# Swapping side chains on a nanobody against a HotDog domain protein

The starting design is a 119-residue nanobody set against a bacterial acyl-CoA thioesterase-like N-terminal HotDog domain-containing protein.

Target sequence: MTSKLNLSEPPQFLSILGSKGFELSEDNESITMNFDVGEELTHSNGTIVQGGFITAMLDTSMAHLIIFKMNGEYNPLTLSINVTFLAPGSPGQFTASAKVDKLGKSISFTSANLHQHGKLIATATATNKLVKF

Starting nanobody: QLQLVESGGGLVQPGGSLRLSCEASGSIISDYDVAWYRQAPGKQRELVAWIIEVGSINYADSVKGRFTISRDNAKNTVYLQMNSLRPEDTAIYYCAALRMSLTDRRMHWGKGTPVTVSS

Numbering runs sequentially along each chain, without an antibody scheme. The binder's CDR1 loop sits by target E9, Q12 and H64, while CDR2 lies along the target strand at K20 to F22. CDR3 reaches from target E9 across the helical residues F13 and I67 to N75 and F133. All structures and binding effects here are computed, and none has been tested in the lab.

Each step makes several swaps in the reference, meaning the best design so far.

## Step 1: W50Q+I52L+S56L+S101M

Binder W50 and I52 rest against target F22. S56 grazes the same strand, and S101 brushes target F13.

The variant is predicted to associate less readily than the reference. It has no reliable modelled position, but losing tryptophan's broad ring may leave target F22 poorly covered.

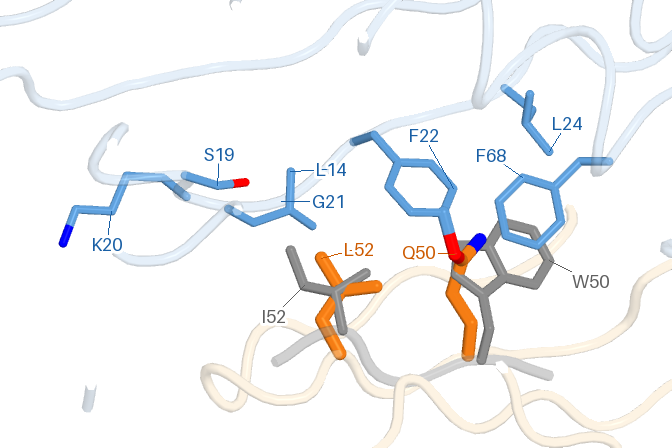
I52L and W50Q near target G21, F22 and L24, with old side chains gray, new ones orange and target residues blue. Each close-up shows one of several predicted models, with close polar atoms joined by dashes; a bond that most other predictions lack is treated as absent in the text.

## Step 2: Y32L+D33N+E53K+L102T

Binder Y32 hydrogen-bonds to target E9, D33 to target Q12 and H64, and E53 to target Q12 and S15. L102 leans on target F13.

The computed verdict is much worse binding. The new contacts are uncertain, though removing two acids and adding a lysine plausibly upsets the bonds around target Q12.

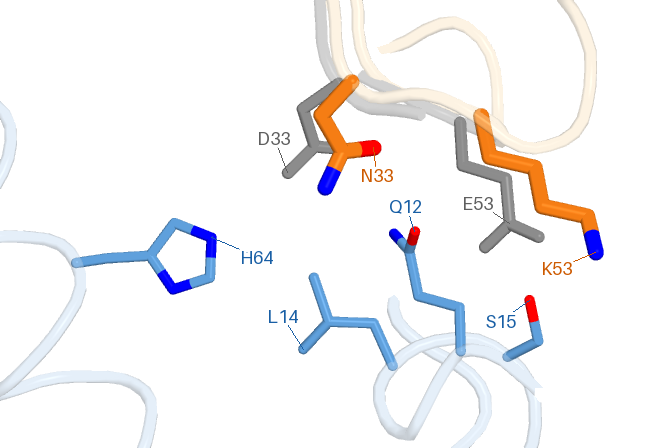
E53K and D33N, overlaid on the reference pose, near target Q12, S15 and H64.

## Step 3: S27L+Y32L+W50H+R99V

Three of these binder residues meet target E9: S27 faintly, Y32 by a hydrogen bond and R99 by a salt bridge. W50 covers target F22.

With these swaps, the target is expected to find the nanobody a looser partner. No clear pose emerges, but leucine and valine cannot make those polar links, which may contribute.

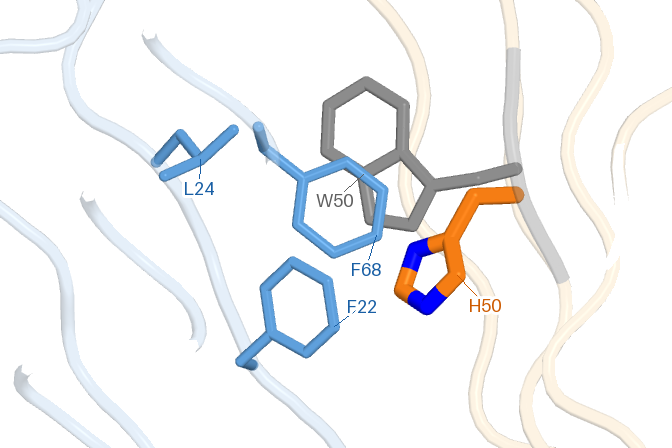
W50H beside target F22, L24 and F68.

## Step 4: I52R+N58M+R99M+M107Y

Binder I52 and N58 meet target F22, the latter through a hydrogen bond to its backbone. R99 pairs with target E9, and M107 lies against target G72 and F133.

When it comes to this set, predicted binding gets much worse. Placement is unresolved, so lost polar bonds and crowding by arginine are only possible explanations.

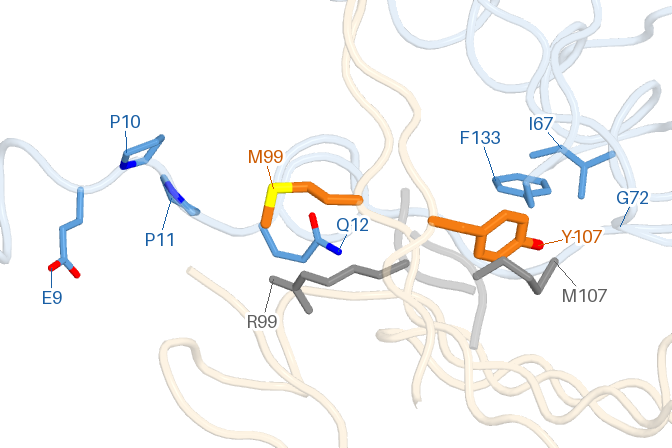
M107Y and R99M with target E9, Q12, G72 and F133.

## Step 5: D31L+Y32R+L102F

Binder D31 skims target Q12, Y32 bonds to target E9, and L102 touches target F13.

Modelled engagement wanes sharply. Arginine might seem a natural partner for target E9, but without a dependable pose, contacts cannot explain the result.

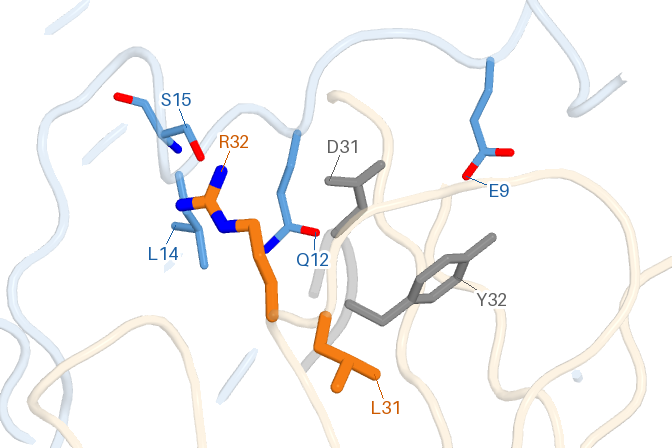
Y32R and D31L, overlaid on the reference pose, near target E9 and Q12.

## Step 6: V54P+R99F+M107R

Binder V54 rests on target K20, R99 bridges to target E9, and M107 meets target G72 and F133.

For this trio, predicted binding is lower. The geometry is unclear, though trading away a salt bridge while putting charge into a nonpolar contact could be costly.

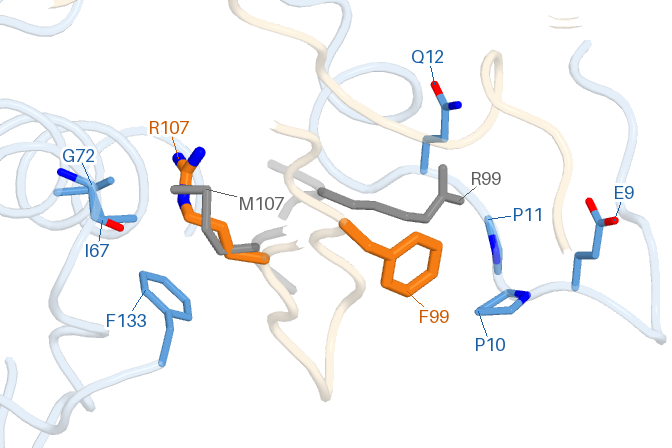
M107R and R99F with target E9, Q12, G72 and F133.

## Step 7: S27G+R99K+R106K

Binder R99 and R106 both form salt bridges with target E9, which S27 only grazes.

This variant is predicted to associate less readily, and its position is uncertain. Lysine keeps the charge, so arginine's forked hydrogen-bonding tip may matter, or glycine may loosen CDR1.

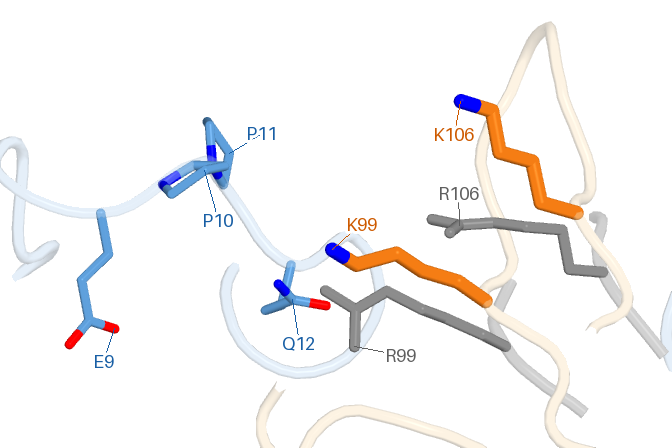
R99K and R106K beside target E9 to Q12.

## Step 8: I28Q+D33F+S56Y

Binder I28 has no steady contact, D33 bonds to target Q12 and H64, and S56 skims target K20 to F22.

The predicted verdict is a steep decline. No trustworthy pose shows why, but two bulky rings may fit poorly where small polar groups sit.

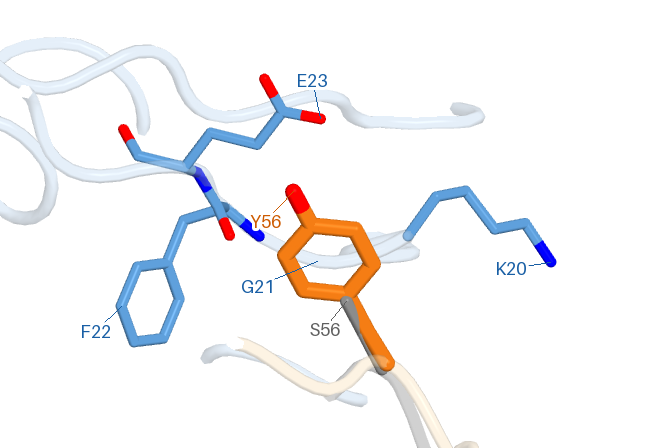
S56Y, overlaid on the reference pose, along target K20 to E23.

## Step 9: S56T+L98I+R99K+R105Y

Binder S56 brushes the target strand, L98 touches target I67, and R99 pairs with target E9. R105 hydrogen-bonds to target N75 and the P76 backbone.

The target is expected to find this variant a looser partner. Its contacts are unresolved, although replacing both arginines may disturb the polar anchors of CDR3.

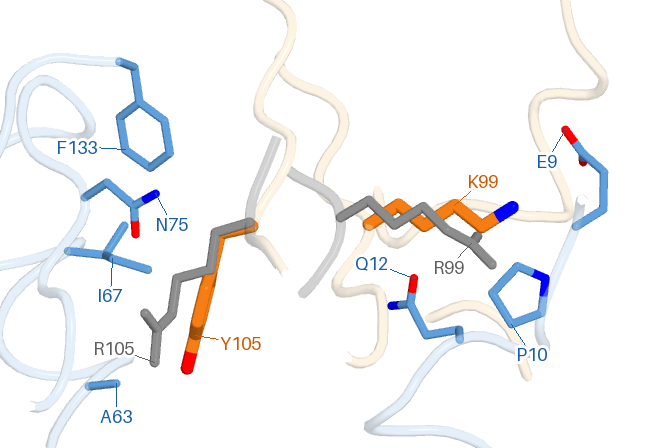
R105Y and R99K with target E9, I67, N75 and F133.

## Step 10: Y32L+D33L+E53Q

Together, these binder residues hydrogen-bond to target E9, Q12, S15 and H64.

When it comes to these swaps, computed binding gets far worse. The nanobody finds no convincing position, perhaps because leucine side chains cannot sustain that network.

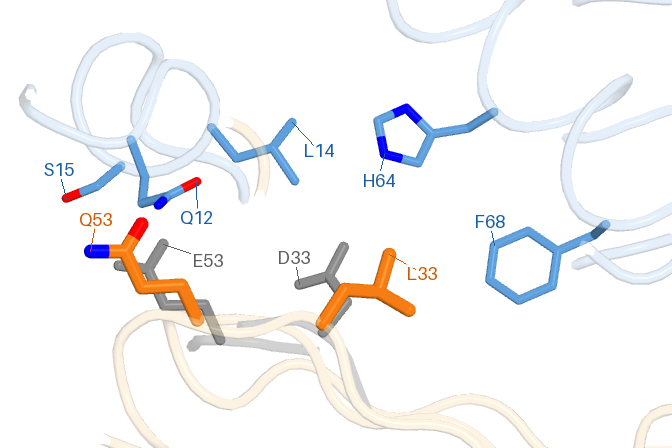
D33L and E53Q near target Q12, S15 and H64.

## Step 11: S56M+R99A+R106K

Binder S56 lightly touches the target strand, while R99 and R106 flank target E9.

Predicted engagement falls steeply. The pose is again uncertain, but alanine is presumably too short to replace any of the contacts R99 makes.

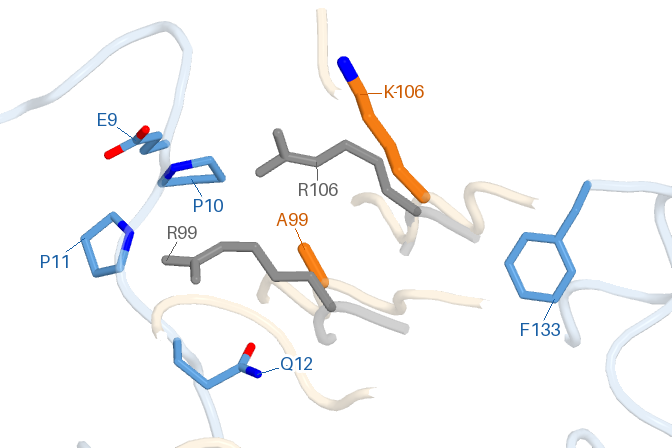
R99A and R106K with target E9, P10 and Q12.

## Step 12: D31F+D33E+I52T+V54T

The reference is still the starting design. Its D31 grazes target Q12, D33 bonds to target Q12 and H64, and I52 and V54 line target K20 to F22.

For this combination, predicted binding is far higher, and all four swaps enter the reference.

Binder F31 now lies against target E9 and Q12. E33 keeps a hydrogen bond to target H64 and nestles against it and target L14. T52 stays on target F22, and T54 bonds to the target S19 backbone. Glutamate's extra reach may improve the fit while preserving the charge, and removing D31 may ease repulsion near target E9. No single swap can take the credit.

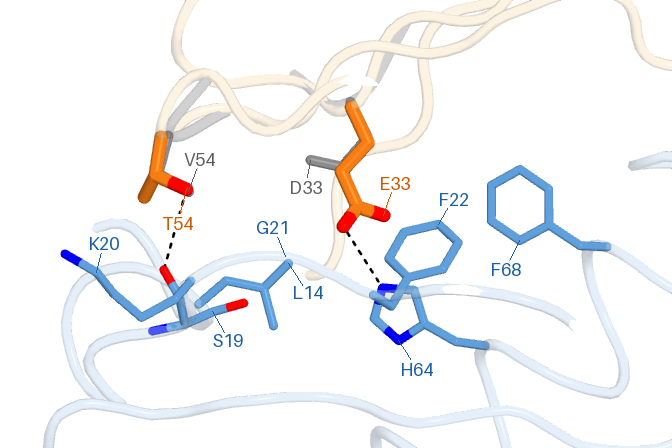
D33E and V54T with target L14, S19, K20 and H64.

## Step 13: F31N+M100Y+M107F

In the new reference, binder F31 covers target E9 and Q12, M100 touches target L14, H64 and I67, and M107 meets target G72 and F133.

The variant is predicted to associate more readily, so all three swaps carry forward.

Binder N31 hydrogen-bonds to target E9 and, through its backbone, to target Q12. Y100 keeps methionine's partners and adds target F13, T60 and A63, while F107 adds target I67. The rings probably fill this largely nonpolar helical surface better than flexible methionines, though N31 may also contribute. Elsewhere, binder W50 gains a bond to the target F22 backbone, and T54 loses its bond to target S19.

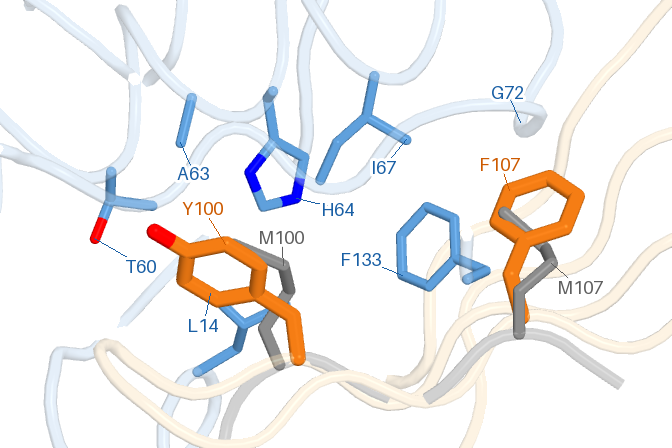
M100Y and M107F among target L14, T60, H64, I67 and F133.

## Step 14: T54M+R99S+R105Y

Binder T54 now only skims target S19 and K20. R99 bonds to the target P10 backbone, and R105 to target N75 and the P76 backbone.

The computed verdict is much weaker binding. M54 remains peripheral, S99 holds no steady contact, and Y105 bonds to target T60 while its backbone bonds to target N75. These new links apparently cannot replace the arginines' hold on the target backbone.

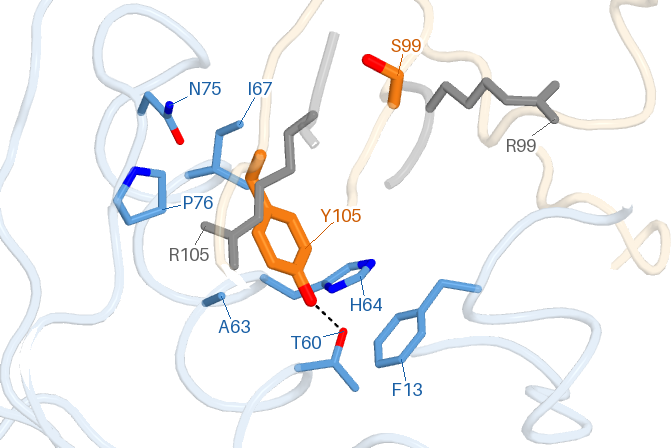
R105Y and R99S with target T60, A63, N75 and P76.

## Step 15: W50Y+E53L+S56Q+L98Y

Binder W50 covers target F22 and L24, E53 meets target Q12 and L14, S56 bonds to the target K20 backbone, and L98 touches target I67 and F68.

The target is expected to find this a far looser partner. Y50 and Q56 both bond to the strand's backbone, and Y98 reaches target H64, but binder E33 loses target H64 and L14. The larger Y98 may displace E33, at a cost the new bonds do not repay.

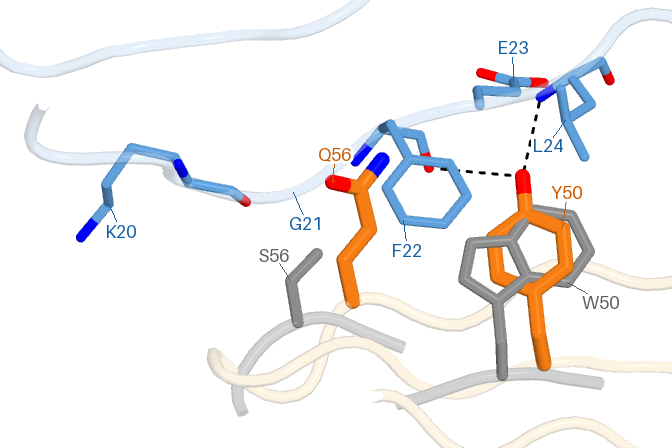
W50Y and S56Q along target K20 to L24.

## Step 16: T52R+L102F+R105E

Binder T52 sits against target G21 and F22, L102 against target F13 and D59, and R105 against target N75 and F133.

When it comes to this trio, predicted binding gets much worse, with no settled pose. Arginine may crowd the strand, and the reversed charge at 105 may be unwelcome near target D59.

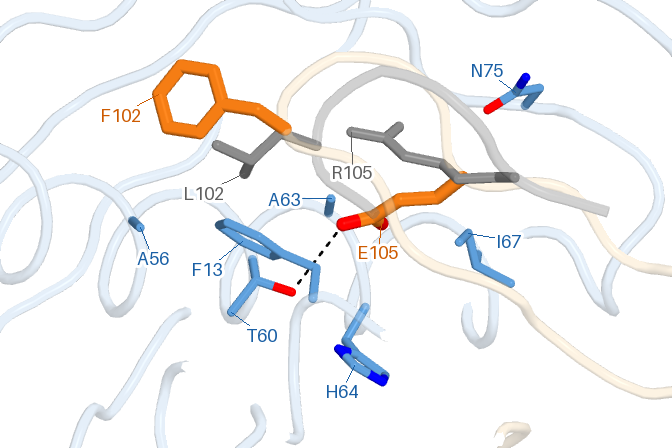
R105E and L102F with target F13, T60 and N75.

## Step 17: E53Y+S56G+Y100F+L102Y

Binder E53 touches target Q12 and L14, S56 bonds to the target K20 backbone, Y100 spans the helical surface, and L102 meets target F13 and D59.

Modelled engagement wanes greatly. F100 keeps tyrosine's partners and Y53 bonds to the backbone of target L14 and S15, but G56 and Y102 lose steady contact. Binder E33 also stops nestling against target L14 and H64. These scattered losses probably outweigh the gains.

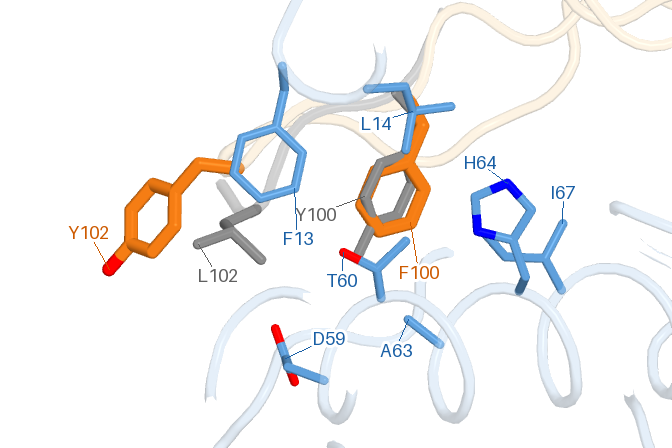
Y100F and L102Y near target F13, D59, H64 and I67.

## The resulting design: D31N+D33E+I52T+V54T+M100Y+M107F

The best design overall comes from step 13. It is predicted to bind far better than the start, with moderate confidence in the modelled interface.

Final nanobody: QLQLVESGGGLVQPGGSLRLSCEASGSIISNYEVAWYRQAPGKQRELVAWITETGSINYADSVKGRFTISRDNAKNTVYLQMNSLRPEDTAIYYCAALRYSLTDRRFHWGKGTPVTVSS

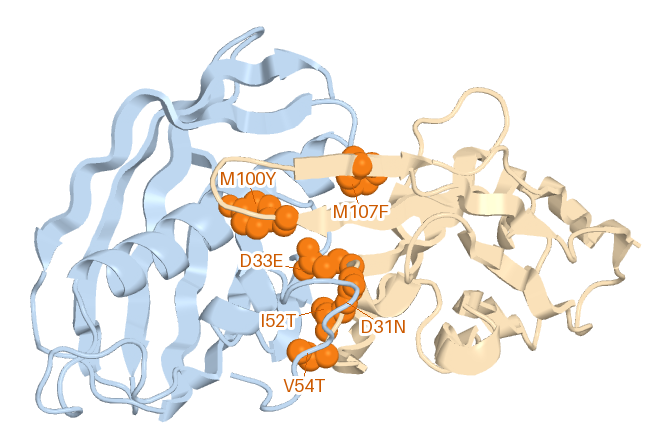
The whole final complex, with the target pale blue, the binder pale orange and side chains changed from the start as orange spheres.

## What this target wants

The predictions favor aromatic rings at binder positions 100 and 107, covering the surface around target F13, H64, I67 and F133, with leucines alongside at 98 and 102. They also favor glutamate at 33 reaching target H64, a neutral hydrogen-bonding residue at 31 facing target E9, and W50 with compact T52 and S56 along the target strand.

Because the swaps come in groups, each preference is an inference. Still, predicted binding drops in every variant that replaces binder W50, E53, S56, R99, L102 or R105. The predictions favor keeping those residues, including the arginines that grip the target backbone, and avoiding nonpolar side chains at 33, arginine at 52 and bulk that could push E33 away from target H64.